# Editing a minibinder against an archaeal HAD family hydrolase

The target was a HAD family hydrolase from Archaea, possibly a single domain of it.

Target sequence: MKQKIPTVKKPTRRSAAVVDFDNTLFFTDECTIMASKSIYGRRMPVEEIRSLPKPEKHRIYRLGFEKYHSKSRPNTFIIRKLKKSDAELILLTARTKEDSKTIMSLIASSGLEFDRLIFRPKKYLFGHDEEWKLGVLSKISKKYDDIEFYEDKIENIMHAKSGLPDQKIKYFRVSGASINRV

Starting binder: MNFKEYPINDDLALYVFPSGRYVLVYFDDGADPMPTVRVDPDGNIVIYDDDDDSDFVRVLKTISL

Here is the predicted structure of the unmutated complex.
């Protein structure tokens, strides 16, 4: 239904910070490792877990948040940076709807206030995260003048940068306390 | 968590907290994950899709608090 909306004045310049969850906003590897112990009888290294077929990875990640989310720890370095920012905060995560309440609770505990939370759709559950994230980031870029994109996985950053070479997007790799422009 | 959920469609919900703060939550690929959220002069929350060069918008939901 199309209609003319009475206008509330917009800011003249809009900025967004698009932020990943796992190992960006919160360190979640221990949740995942404990879930692997519960499922496979041993603490699997994170790199071994990442090599598993996608259905098995999904099962581990889901159990990790279901049972072990209390082992997540906030990345206070990026949280402090984001608290000082005037940008609208947008979560863009490969986690699905089933984890949404846990993620909202963890974000609330950090004291950050996000404007949007974007979870991976069910129909892309076993698809390519980097392709889906690029598509979402492209839509975000049409609505903001300045964008910061925070990710821990260099392949997600390089995929997004290659597909959106526009200078309005700044790409940051987060590795623990390190937040480096790519 | 203490919030009220306002479903917009199968893919979107607005979560409103007691403080009046709100968060747009996207779950599925059926809708544009970037609709605009505005508070109109009467205090209602209006969620809509923009056209780039139009004064007209597609209203997805209006929420009276």
């Amino acid at each position: 239904m199309k209609q003319k909306i009475p206008t509330v004045k917009k800011p003249t310049r809009r900025s967004a910070a698009v932020v990943d969850f796992d190992n960006t906003l919160f360190f979640t590897d221990e949740c995942t490792i404990m879930a692997s112990k519960s499922i496979y009888g041993r603490r699997m290294p994170v790199e071994e877990i990442r090599s598993l077929p996608k259905p098995e990875k999904h099962r581990i990640y889901r159990l990790g948040f279901e049972k072990y989310h209390s082992k997540s720890r906030p990345n206070t370095f990026i949280i402090r940076k984001l608290k000082k920012s005037d940008a609208e905060l947008i979560l863009l995560t490969a986690r699905t709807k089933e984890d949404s309440k846990t993620i909202m609770s963890l974000i609330a505990s950090s004291g950050l206030e996000f404007d949007r939370l974007i979870f991976r759709p069910k129909k892309y559950l076993f698809g390519h995260d980097e392709e889906w994230k690029l598509g979402v980031l492209s839509k975000i870029s049409k609505k903001y003048d300045d964008i910061e994109f925070y990710e821990d996985k260099i392949e997600n950053i390089m995929h997004a940068k290659s597909g959106l070479p526009d200078q309005k997007i700044k790409y940051f790799r987060v590795s623990g306390a390190s937040i480096n422009r790519v | 968590m203490n919030f009220k959920e306002y479903p917009i469609n199968d893919d979107l919900a607005l979560y409103v907290f007691p403080s009046g703060r709100y968060v747009l939550v996207y779950f599925d690929d059926g809708a544009d994950p970037m609709p605009t959220v505005r508070v109109d002069p009467d205090g209602n929350i209006v969620i809509y899709d923009d056209d780039d060069d139009s004064d007209f918008v597609r209203v997805l939901k209006t929420i009276s608090l």

All structures and outcomes here were computed, and none was confirmed by experiment.

## Candidate 1: M34Q+F56W

M34Q+F56W was a poorer predicted binder than its parent, the starting design. The binder's loop residue M34 had lain against target R116, K139, I140, K143 and Y144. Glutamine lost R116, Y144 and a backbone hydrogen bond to K143, while W56, in another loop, added target Q3 to its contact with K4. A polar amide may suit that partly hydrophobic patch less well than methionine, though either edit could have been responsible.

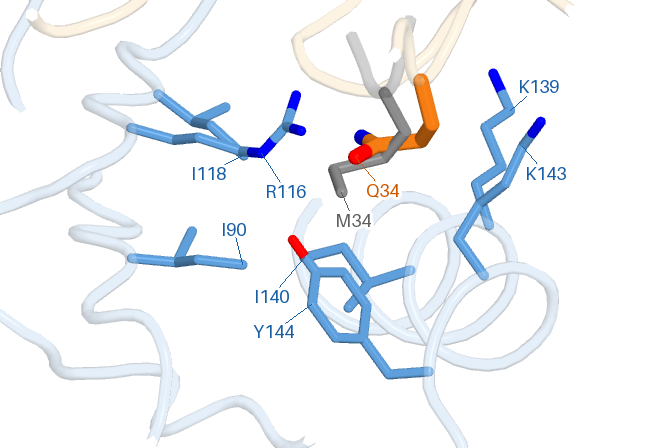
M34Q near target R116, K139, I140, K143 and Y144, with the old side chain gray, the new one orange and target residues blue. Throughout, dashed lines are the polar contacts of just the one model drawn; only those that persist from model to model count as bonds in the text.

## Candidate 2: M1F+P35D

M1F+P35D also gave a poorer predicted binder. At the binder's N-terminus, phenylalanine traded methionine's packing on target helix residues M104 and S105 for A108. Loop residue D35 kept proline's backbone hydrogen bond to target R116 but formed no salt bridge. The rigid ring may have fitted the helix less well, or losing proline may have loosened the loop.

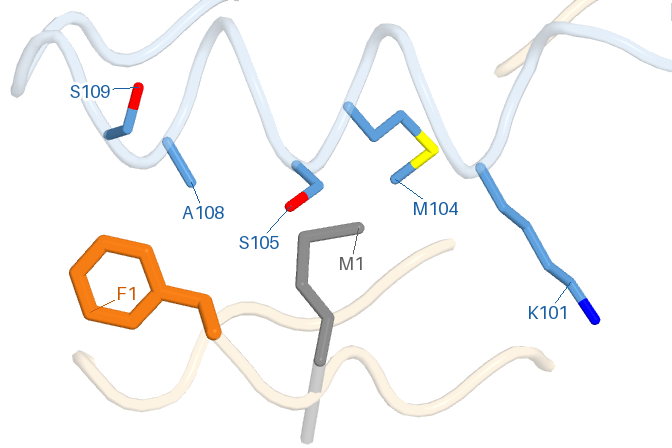
M1F beside target M104, S105 and A108.

## Candidate 3: P35W+R58W

With P35W+R58W, predicted binding was about the same as the parent's. Binder position 35 again kept its hydrogen bond to target R116, as a backbone interaction can. In the binder's sixth strand, W58 rested on target K2, which arginine had only grazed. The extra aromatic bulk brought no net benefit.

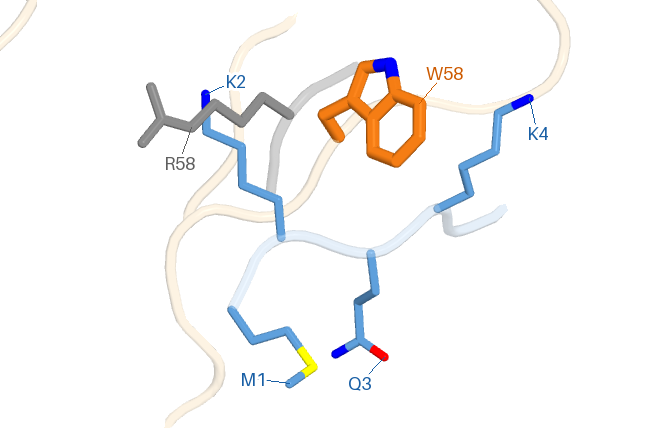
R58W near target M1, K2, Q3 and K4.

## Candidate 4: D29E+R58W

D29E+R58W made neither a better nor a poorer predicted binder. The longer acid in the binder's loop preserved the salt bridge to target K123 and the hydrogen bond to Y124, but left P121. W58 again met target K2. Keeping the charge largely kept the interactions.

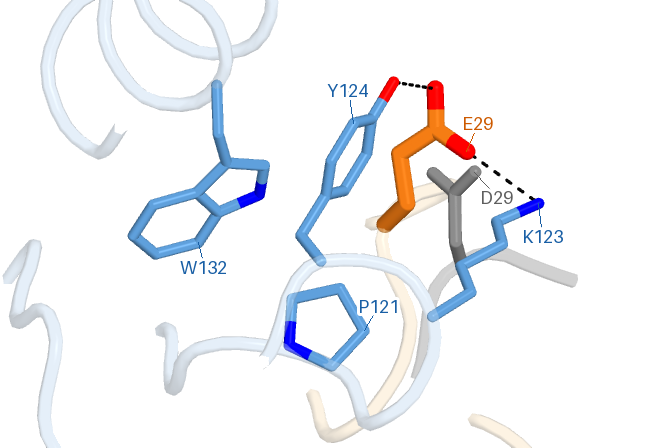
D29E with target P121, K123 and Y124.

## Candidate 5: V23I+P41E

V23I+P41E left the prediction essentially unchanged. In the binder's third strand, isoleucine still packed against target R116 and L117, though no longer D115, consistent with a conservative swap between branched side chains. Binder loop position 41 had no stable target contact before or after.

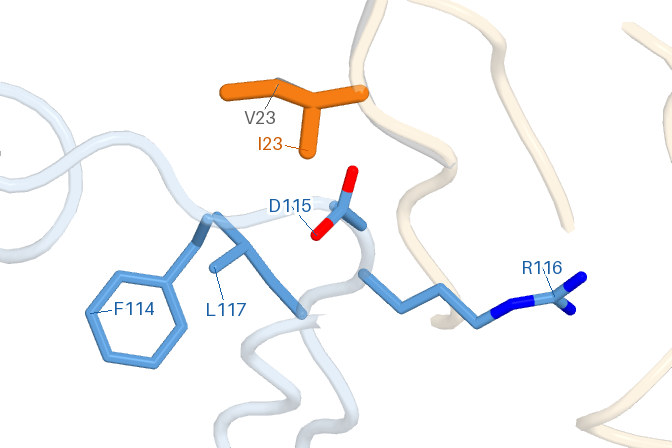
V23I against target D115, R116 and L117.

## Candidate 6: V23Y+P33Q

A poorer predicted binder came from V23Y+P33Q. Tyrosine kept target L117 but exchanged D115 and R116 for M104 and F114. Nearby, binder F3 lost target M104, and binder R21 lost its salt bridge to target E113. Since isoleucine had been tolerated, the larger ring may have crowded its neighbors. However, loop residue Q33 also gave up proline's contact with target K139, so the cause remained uncertain.

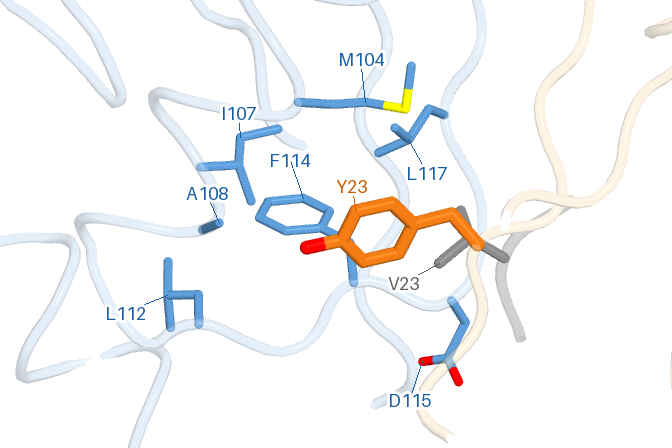
V23Y among target M104, F114, D115 and L117.

## Candidate 7: D55A

D55A was about as good a predicted binder as the parent. The binder's loop aspartate had only brushed target Q3 and K4, and alanine still brushed K4. This acid apparently contributed little, even with a lysine nearby.

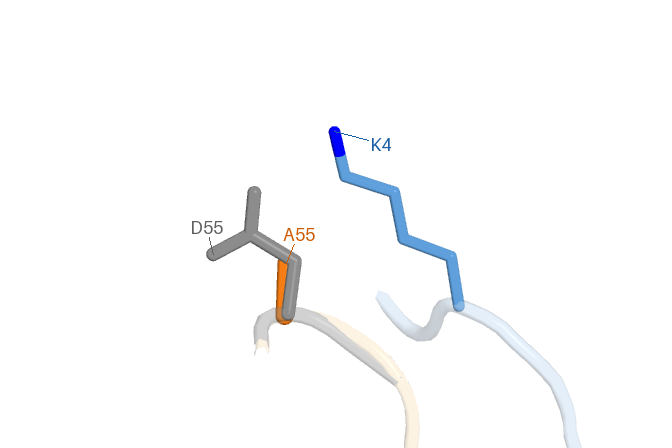
D55A near target K4.

## Candidate 8: M34E+P35Q

M34E+P35Q turned out a poorer predicted binder. Of methionine's partners on the target, E34 retained only K143, and it made no salt bridge despite the surrounding positive charge. Binder Q35 kept the backbone hydrogen bond to target R116. Together with M34Q, this suggested that position 34 needed nonpolar packing, although neither edit was tested alone.

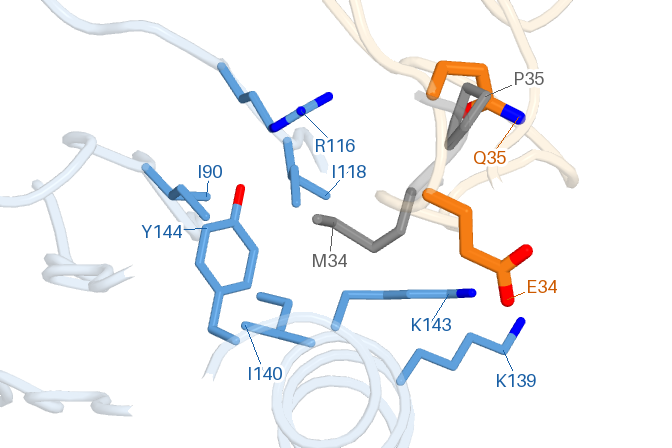
M34E and P35Q near target R116, K139, I140, K143 and Y144.

## Candidate 9: P33G+V57M

P33G+V57M produced no clear change in predicted binding. Binder G33 lost the contact with target K139, and the pose shifted. In the sixth strand, V57 had paired with the backbone of target Q3 and packed on I5, whereas M57 paired with V8 and lay against V8 and K10. The target's N-terminal stretch seemed to allow alternative arrangements.

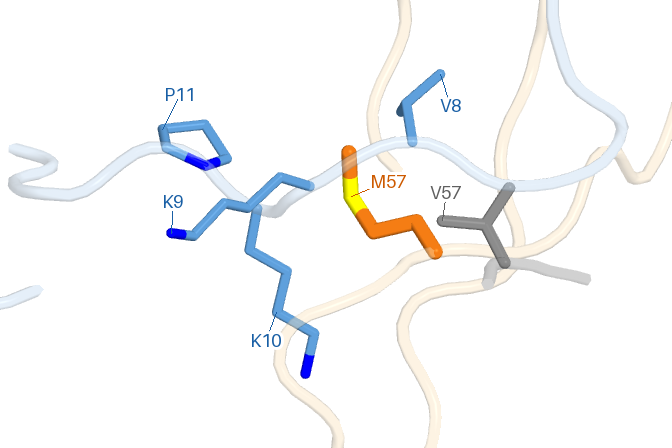
V57M near target V8 and K10, with the old binder overlaid on the new pose.

## Candidate 10: V25L+V57W

The V25L+V57W candidate was a poorer predicted binder. In the binder's third strand, leucine kept target L117 and F119 and added M104, which binder F3 lost. The pose shifted again, with W57 pairing with target V8 and also touching K10, P11 and R14. A shift had been tolerated with V57M, so crowding by either larger side chain was plausible, but the contacts did not settle it.

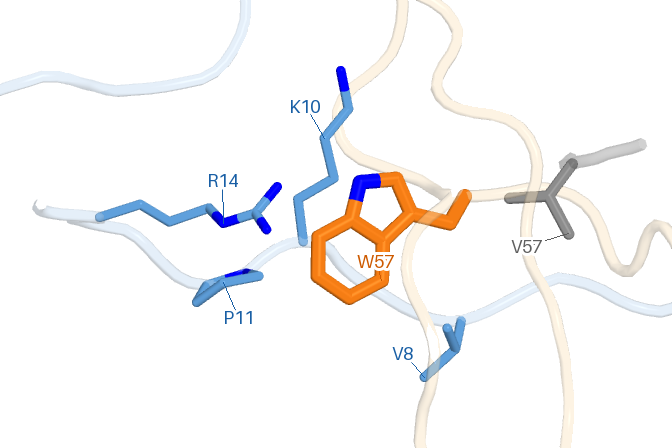
V57W with target V8, K10, P11 and R14, the old binder overlaid on the new pose.

## Candidate 11: D28S+R58L

D28S+R58L was a far poorer predicted binder. The complex could not be modelled with confidence, leaving no new contacts to interpret. Binder loop residue D28 had only skimmed target P121 and K122, and binder R58 had skimmed target M1 and K2. Such light contacts did not explain the loss.

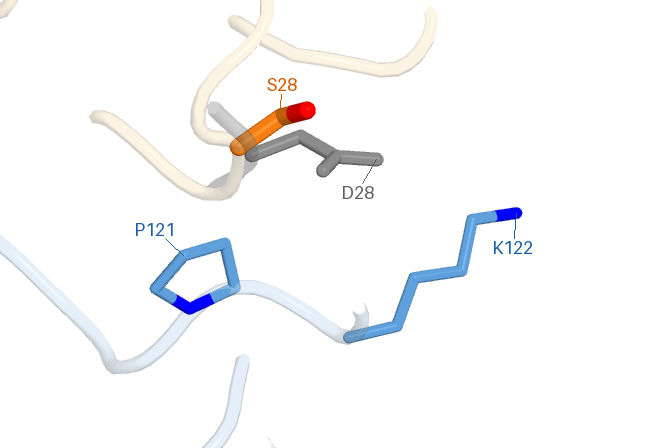
D28S near target P121 and K122.

## Candidate 12: T36D

T36D made a far better predicted binder and became the new parent. Threonine, in the binder's fourth strand, had hardly reached target R116 and K143. Aspartate formed salt bridges with both and with target R14. Because this edit stood alone, the gain belonged to it, most likely through placing a negative charge within a basic cluster.

Binder Y26 also gained a hydrogen bond to target R116, but that had appeared in poorer candidates too.

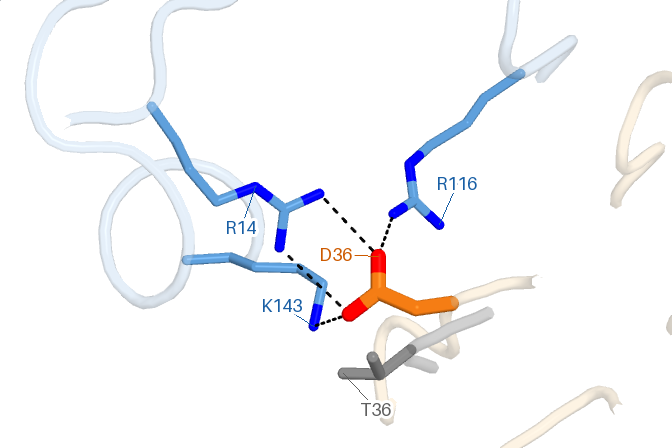
T36D among target R14, R116 and K143.

## Candidate 13: D29L+M34L

Added to T36D, D29L+M34L gave a better predicted binder, and both edits were carried forward. In this parent, binder D29 had only its salt bridge to target K123. Leucine exchanged that for packing on target I118 and V136, a hydrophobic surface suited to an aliphatic side chain.

Binder L34 kept target K143 but lost R116, I140 and the backbone hydrogen bond. Its contacts thus resembled those of E34, though it remained nonpolar. The new packing at 29 was the likelier source of the gain, but neither edit was isolated.

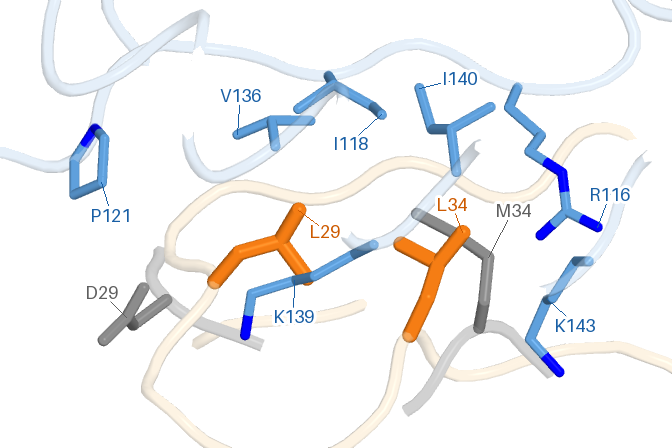
D29L and M34L near target R116, I118, V136, I140 and K143.

## Candidate 14: Y15W+G30E

Y15W+G30E was a better predicted binder than the three-edit parent and replaced it. In the binder's second strand, tryptophan kept tyrosine's contacts with target K101 and M104 and extended to S100 and L117. In the loop, E30 replaced glycine's backbone hydrogen bond to target K139 with a salt bridge to K123, the partner that D29L had released. Broader hydrophobic coverage and the restored charge pair could both have helped.

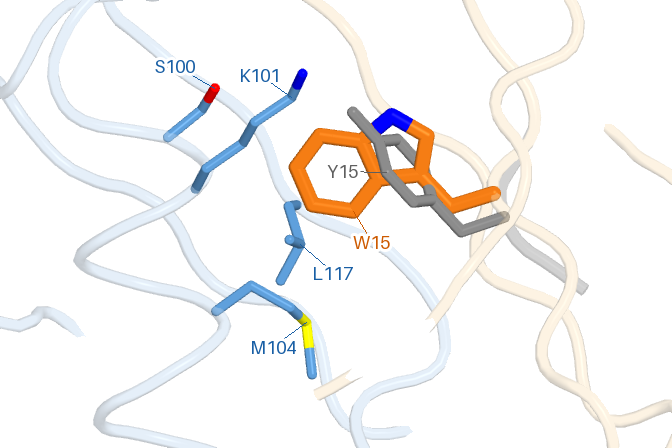
Y15W against target S100, K101, M104 and L117.

## Candidate 15: D55E+V57M

Against that five-edit parent, D55E+V57M was a poorer predicted binder and was dropped. Neither binder position had held a stable target contact in the parent. M57 now packed on target I5, which E55 grazed. Elsewhere, binder D32 lost target K139, while binder P33 and D50 lost target K143, a salt bridge in the case of D50. These indirect losses may have outweighed the new packing.

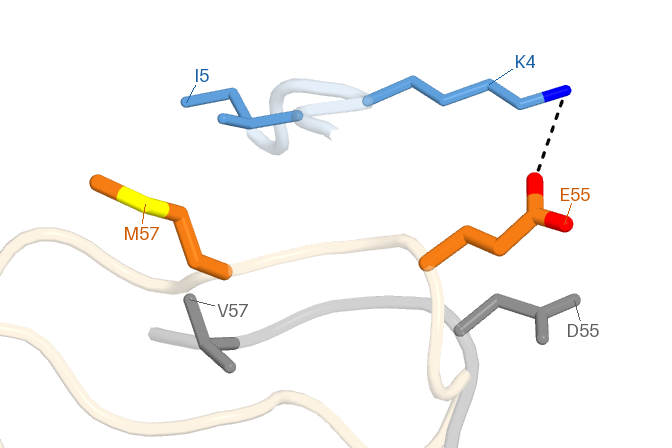
D55E and V57M near target K4 and I5.

## The resulting design

The best design was candidate 14, carrying Y15W+D29L+G30E+M34L+T36D. It was a far better predicted binder than the start, with a confidently modelled interface.

Final binder: MNFKEYPINDDLALWVFPSGRYVLVYFDLEADPLPDVRVDPDGNIVIYDDDDDSDFVRVLKTISL

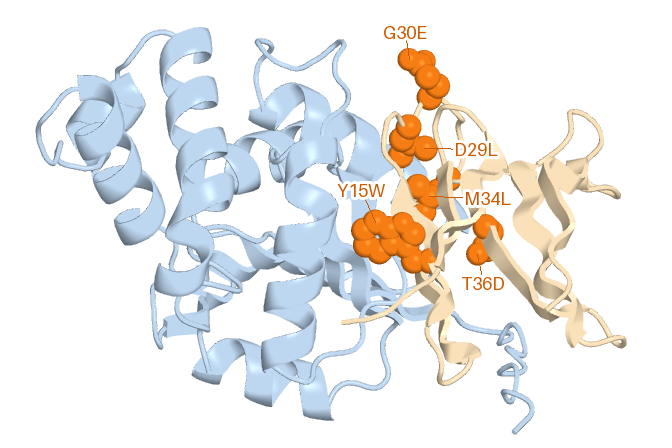
The final complex, with the target pale blue, the binder pale orange and the changed side chains as orange spheres.

## What this target wants

The predictions favored keeping the binder's third strand paired with the target, through backbone hydrogen bonds from binder L24 and Y26 to target D115, L117 and F119. Compact branched side chains at binder 23 and 25 suited the adjoining surface, with a large aromatic at 15 covering target M104 and L117.

The clearest predicted preference was aspartate at binder 36, facing target R14, R116 and K143. The best design also had an acid at 30 for target K123, and leucines at 29 and 34, which in the final model met target V136 and I140, respectively.

With the caveat that they came from paired edits, the predictions argued against polar residues at binder 34, extra bulk at 25, tyrosine at 23, M1F with P35D, and especially D28S with R58L. Edits at binder 55 to 58, near the target's N-terminus, never came with a predicted gain.